Engineer: The target is 50S ribosomal protein L7ae from a Bacillota bacterium: MKRGLSLLGFAQKAGKVVSGQIGCERAIKKKRAQLVLIAGDATPNTRELFVGLCCRHAVPYRIWGRKEDLGRAIGKTPRAAVAILDRQFASRLQSLIDDFNNPGERLEEDLWR

The starting minibinder is: NEAKKILIEKLKKGMTASDLQGSKAARIMKNNPEGSPIYEIAKKALKKLTKLSDEAFKMLSEAEAL

Structure prediction before any mutation:
Amino acid sequence: MKRGLSLLGFAQKAGKVVSGQIGCERAIKKKRAQLVLIAGDATPNTRELFVGLCCRHAVPYRIWGRKEDLGRAIGKTPRAAVAILDRQFASRLQSLIDDFNNPGERLEEDLWR
Amino acid sequence: NEAKKILIEKLKKGMTASDLQGSKAARIMKNNPEGSPIYEIAKKALKKLTKLSDEAFKMLSEAEAL
Repeated sequence: MKRGLSLLGFAQKAGKVVSGQIGCERAIKKKRAQLVLIAGDATPNTRELFVGLCCRHAVPYRIWGRKEDLGRAIGKTPRAAVAILDRQFASRLQSLIDDFNNPGERLEEDLWR
Repeated sequence: NEAKKILIEKLKKGMTASDLQGSKAARIMKNNPEGSPIYEIAKKALKKLTKLSDEAFKMLSEAEAL
């Protein structure tokens, strides 16, 4: 998780992140979003909104992190959703999230402890 | 100004509501056989909700430009 949050912070500093419900909705609808992160503690309505939007617009999404973690990573208050606007950042972040969620490479999390 | 701020907030809420109901309609379509009566109603609803959301999005952009 720490690697993914750090990468998210770099993407924000590069101007490649929008956050919050309206910002993410607009980014998906304009086909600018390359990956949408949905906080694990987002409300059921928020999860349904973004999962449905992402599926309809063919935008990858991951349910990952907590609102406080996502907000802190980008220097903002808690965020239920964050959209990455850059393909390279999105691809790297997807890989980090997928490695975290599929611990066949369990050593990565141990290395960060 | 106050009138602009109120309009923007209402347009945001309208867009989100339409998108959420659209997501619900899309889930109904996913969970039911293509061509079934409920699938076809949900498909029509999704089409209308998408149009409403796109219209709200357009008006939101116009209001923000004032």

Analyst: All structures and binding outcomes here are predictions drawn from a modeled interface, and none is a measurement.

Engineer: What does Met15Phe do in the binder's first helix?

Analyst: Met15Phe scores far below the starting design, which remains the reference. The methionine rests against the target's Ile22, Glu25 and Lys29, whereas the variant has no reliable predicted placement. A rigid ring may fit among these side chains less easily than flexible methionine does.

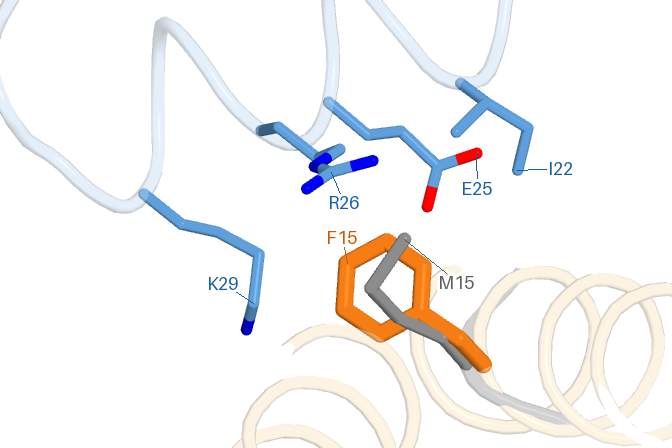
Binder mutation Met15Phe, with the old side chain in gray, the new one in orange and target residues Ile22, Glu25, Arg26 and Lys29 in blue. Each close-up shows one of several predicted models, with close polar atoms joined by dashes; some don't hold up in repeat predictions, and the text doesn't count them.

Engineer: What about Ser61Glu, in the second helix?

Analyst: Ser61Glu is favored by the calculation and becomes the reference. Serine only grazes target Arg26, while the longer, negatively charged glutamate forms a salt bridge with target Lys30. That charge pairing plausibly explains the gain, though other contacts change too. Binder Arg27 now lies against target Glu48, binder Met15 loses target Ile22, and binder Lys12 comes near the like charge of target Arg26.

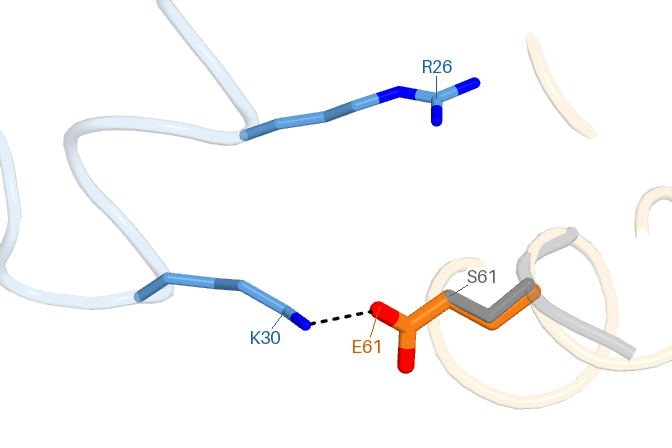
Binder mutation Ser61Glu with target residues Arg26 and Lys30.

Engineer: With Glu61 in place, how does Asp19Asn fare?

Analyst: Asp19Asn is predicted to be strongly deleterious. In the first helix, binder Asp19 forms a salt bridge with target Lys29, touches target Leu53 and makes a backbone hydrogen bond to target Arg56. It also sits near target Glu25, so removing its charge could ease a repulsion. Yet the variant cannot be placed with confidence, which suggests that the attraction to the lysine matters more.

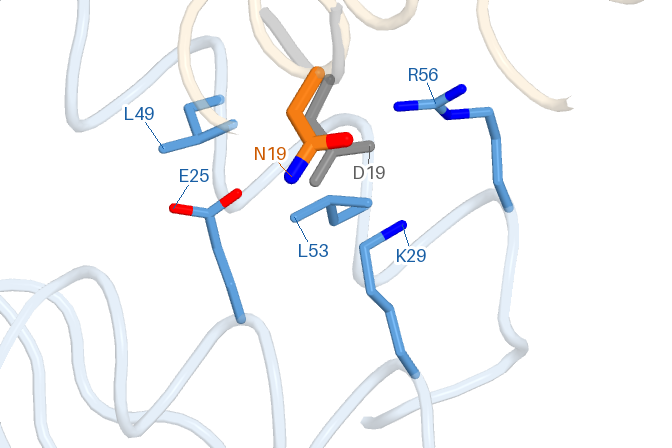
Binder mutation Asp19Asn with target residues Glu25, Lys29, Leu53 and Arg56.

Engineer: And Ala26Phe, further along that helix?

Analyst: Ala26Phe gives a better predicted binder, so the reference now carries Ala26Phe/Ser61Glu. The alanine contacts only target Arg56. Phenylalanine keeps that contact and extends to target Cys55. Its broad ring probably covers more of the surface offered by the cysteine and the long arginine side chain.

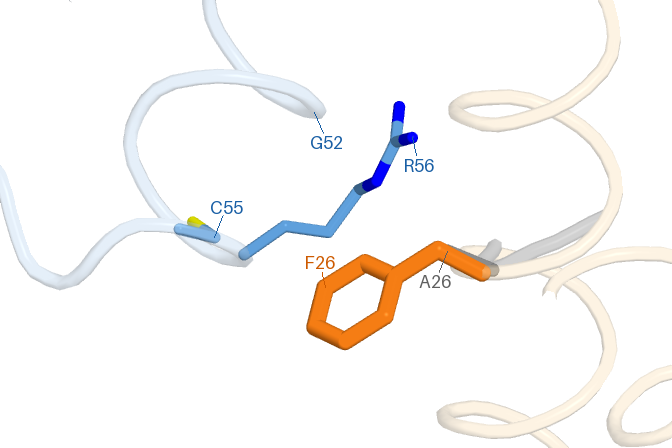
Binder mutation Ala26Phe with target residues Gly52, Cys55 and Arg56.

Engineer: What happens with Ser23Leu?

Analyst: The calculation heavily disfavors Ser23Leu. This first-helix serine nestles against the target's Glu48 and Gly52, with hydrogen bonds to target Arg56 and the backbone of target Leu49 and Leu53. No dependable arrangement emerges for the variant. Leucine has no hydroxyl for hydrogen bonding and is probably too bulky for such a close approach to the target helix.

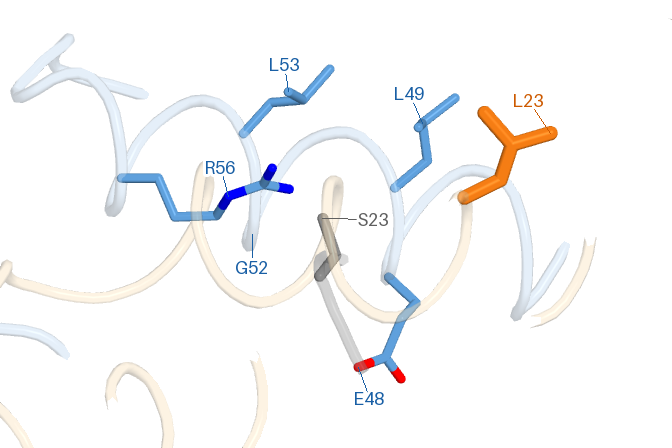
Binder mutation Ser23Leu with target residues Glu48, Leu49, Gly52, Leu53 and Arg56.

Engineer: How does Asp19Asn behave now that the binder has Phe26?

Analyst: Asp19Asn scores far below this reference too. Here the asparagine hydrogen-bonds to target Glu25, but the aspartate's links to target Lys29, Leu53 and Arg56 are gone. The binder shifts, its Met15 loses target Lys29, and its Lys12 moves away from target Arg26. A new hydrogen bond and less like-charge crowding apparently cannot replace the salt bridge and its neighboring contacts.

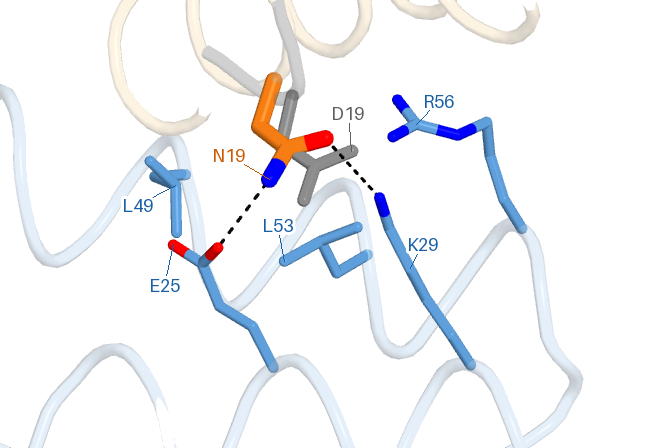
Binder mutation Asp19Asn with target residues Glu25, Lys29, Leu49, Leu53 and Arg56.

Engineer: And Met15Phe on this same reference?

Analyst: Met15Phe again makes a much poorer predicted binder. The ring lies against target Glu25 and Lys29, just as the methionine does. Elsewhere, binder Phe57 loses its contact with target Lys29, and binder Lys12 is no longer near target Arg26. The ring may disturb the packing around the target lysine, but these modest changes do not fully explain so large a drop.

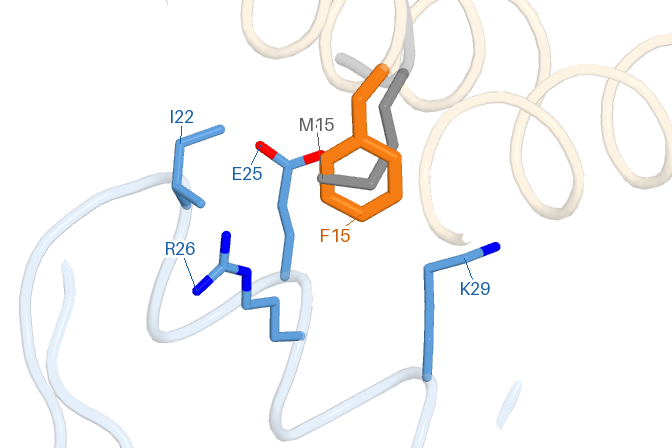
Binder mutation Met15Phe with target residues Ile22, Glu25, Arg26 and Lys29.

Engineer: What does Glu64Leu do, near the end of the second helix?

Analyst: Glu64Leu is strongly disfavored by the calculation. The glutamate forms a salt bridge with target Arg26, and with leucine there the binder's position becomes uncertain. A hydrocarbon side chain offers the arginine no opposite charge, so losing that pairing is the likely cost.

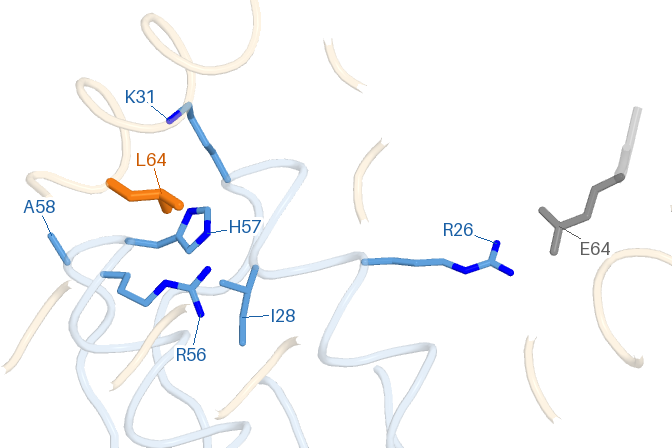
Binder mutation Glu64Leu with target residues including Arg26, Ile28 and Lys31.

Engineer: How does Phe26Val compare with the reference?

Analyst: Phe26Val scores below it. Valine still touches target Arg56 but no longer reaches target Cys55, and a new contact between binder Ser23 and target Leu49 does not make up the difference. Alanine and valine both miss the cysteine and both trail phenylalanine, suggesting that this position needs reach as well as nonpolar character.

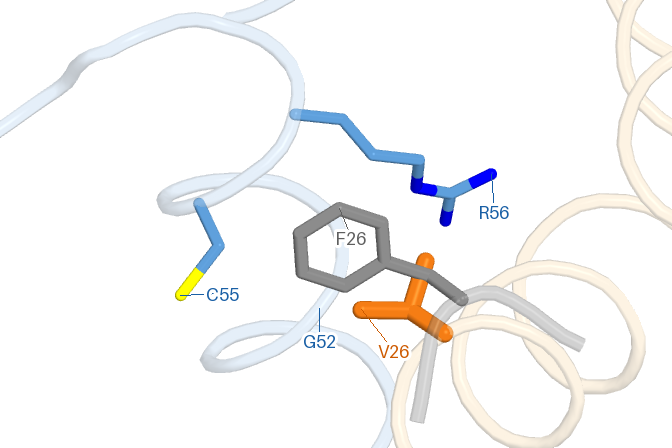
Binder mutation Phe26Val with target residues Gly52, Cys55 and Arg56.

Engineer: What about Leu46Ala, in the second helix?

Analyst: Leu46Ala is predicted to be highly deleterious. The leucine leans on target Arg56, the same residue that binder Asp19, Ser23 and Phe26 engage. The variant yields no trustworthy model of the complex. Alanine's methyl group may be too short to support the packing around that arginine.

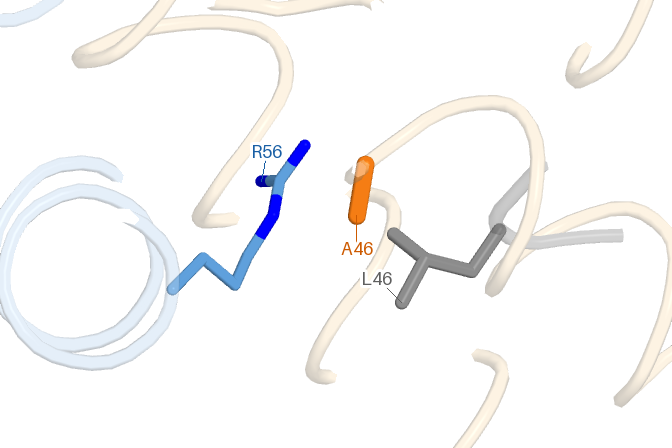
Binder mutation Leu46Ala with target residue Arg56.

Engineer: And Leu46Gly?

Analyst: Leu46Gly also scores far below the reference, with no clear placement on the target. Glycine removes the whole side chain that meets target Arg56, and it tends to destabilize helices. Since helix-friendly alanine also fares badly, the missing side chain is the simpler explanation for both.

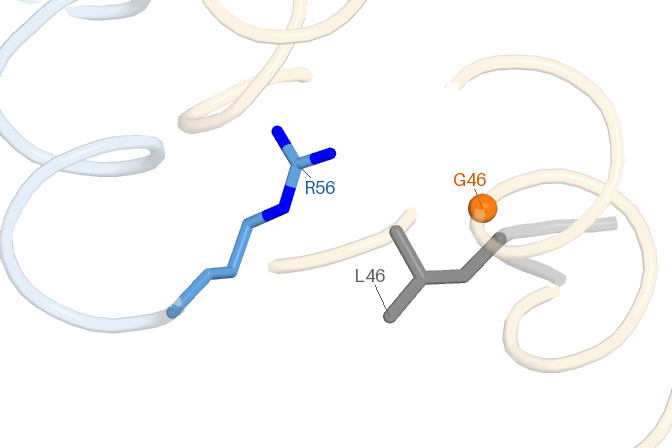
Binder mutation Leu46Gly with target residue Arg56.

Engineer: What is the prediction for Glu61Thr?

Analyst: The Glu61Thr variant is a far poorer predicted binder. Glutamate pairs with target Lys30, while the threonine variant cannot be positioned reliably. Threonine is short and neutral like the original serine, so both comparisons point to the value of a long acidic side chain. Its branching near the backbone may also suit the helix less well.

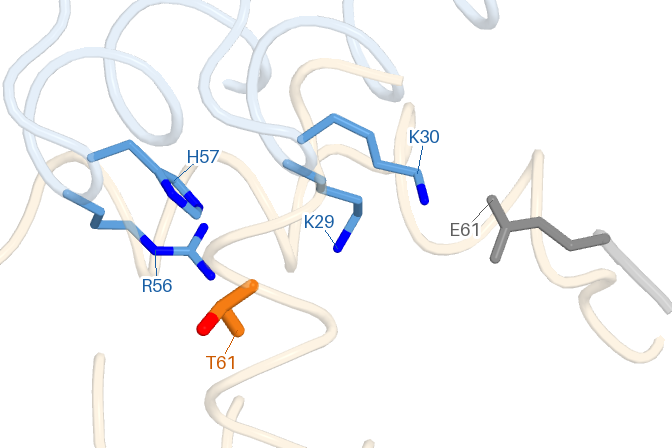
Binder mutation Glu61Thr with target residues including Lys29 and Lys30.

Engineer: How does Ser53Trp fare?

Analyst: The calculation disfavors Ser53Trp by a wide margin. This second-helix serine hydrogen-bonds to target Lys29, which is also surrounded by binder Met15, Asp19, Asp54 and Phe57. The variant's contacts are uncertain, but tryptophan removes the hydroxyl and probably crowds an already well-filled site.

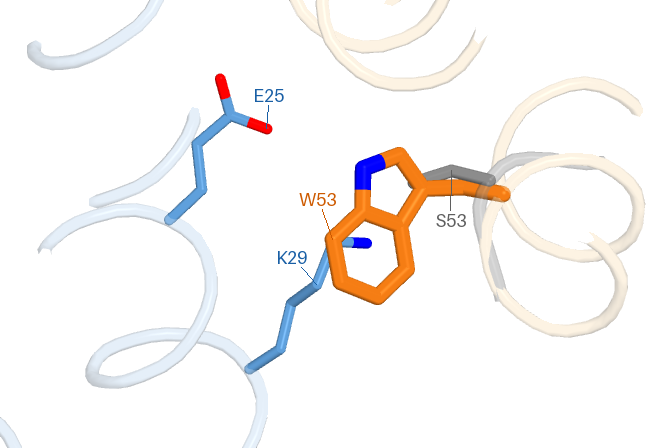
Binder mutation Ser53Trp with target residues Glu25 and Lys29.

Engineer: What happens with Leu60Val?

Analyst: Leu60Val is predicted to be deleterious. Both side chains only brush target Arg26 from the second helix, so the contacts do not explain the result. Valine's lower preference for helices is one possible cause.

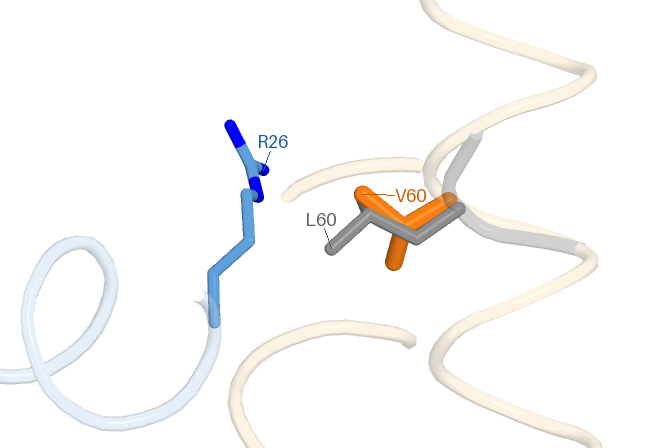
Binder mutation Leu60Val with target residue Arg26.

Engineer: What does Leu46Phe do?

Analyst: Leu46Phe scores far below the reference. Where leucine sits against target Arg56, phenylalanine leaves the binding arrangement unresolved. With alanine and glycine also disfavored, the position seems to need leucine's particular size and shape, whether for meeting the arginine or for the binder's own fold.

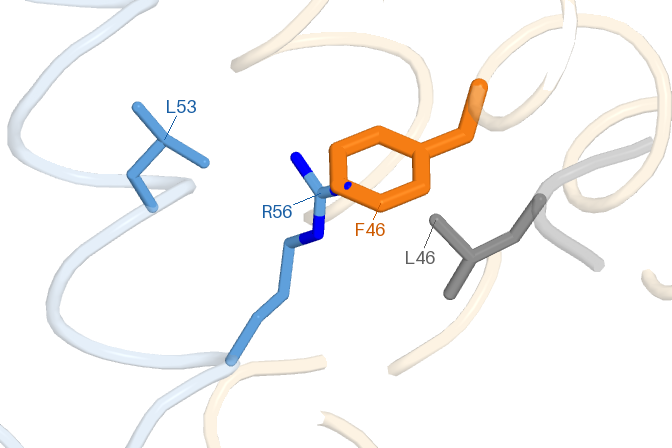
Binder mutation Leu46Phe with target residues Leu53 and Arg56.

Engineer: And Lys30Leu, in the binder's first helix?

Analyst: Lys30Leu gives a much poorer predicted binder, with no convincing fit to the target. The binder's lysine makes only glancing contact with target Trp112, too little to account for the result. Its charge or polarity may matter in a way that direct contacts do not reveal.

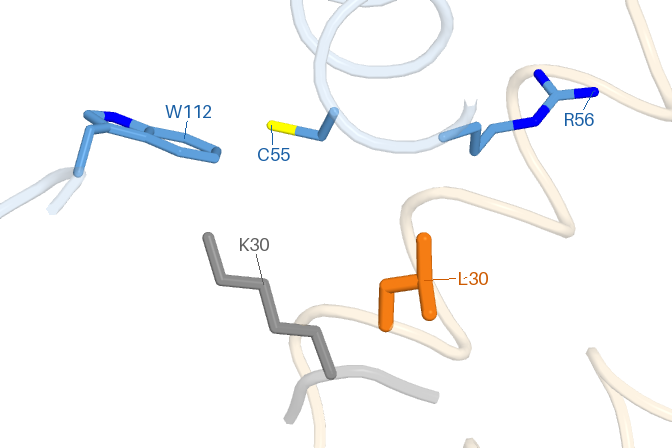
Binder mutation Lys30Leu with target residues Cys55, Arg56 and Trp112.

Engineer: Which design comes out best overall?

Analyst: Ala26Phe/Ser61Glu, which scores far above the starting design and has a confidently predicted interface. Its sequence is: NEAKKILIEKLKKGMTASDLQGSKAFRIMKNNPEGSPIYEIAKKALKKLTKLSDEAFKMLEEAEAL

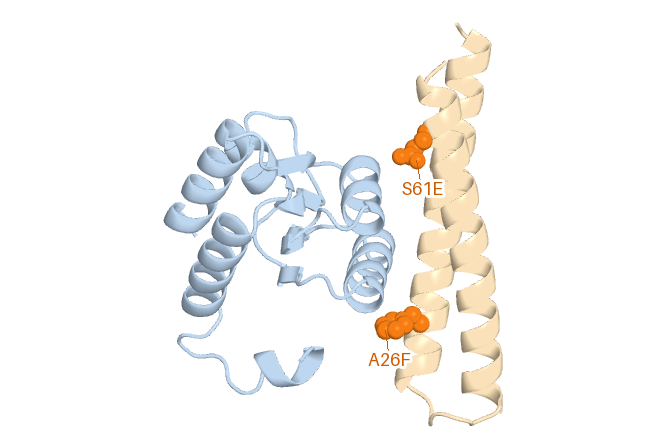
The whole final complex, with the target in pale blue, the binder in pale orange and the Ala26Phe/Ser61Glu side chains as orange spheres.

Engineer: What does this target want from a binder?

Analyst: The predictions favor acidic side chains facing the target's basic patch. Binder Asp19 and Asp54 pair with target Lys29, binder Glu61 with target Lys30, and binder Glu64 with target Arg26. Around target Lys29, the preferred design also places a flexible Met15, a small hydrogen-bonding Ser53 and the ring of Phe57.

Around target Arg56, they favor closely matched sizes: a small polar serine at binder position 23, an aromatic ring at 26 that reaches target Cys55, and leucine at 46. The model also has binder Thr50 hydrogen-bonding to that arginine, binder Thr16 to target Glu25, binder Arg27 pairing with target Glu48, and binder Leu20 resting on target Asn45, Glu48 and Leu49. No variant tests those four binder residues, or Asp54 and Phe57.

The predictions argue against neutral replacements at binder positions 19, 61 and 64, added bulk at 15, 23 and 53, a small side chain at 26, and either shrinking or enlarging Leu46. They also favor keeping binder Lys30 and Leu60, so a residue with little target contact should not be assumed free to change.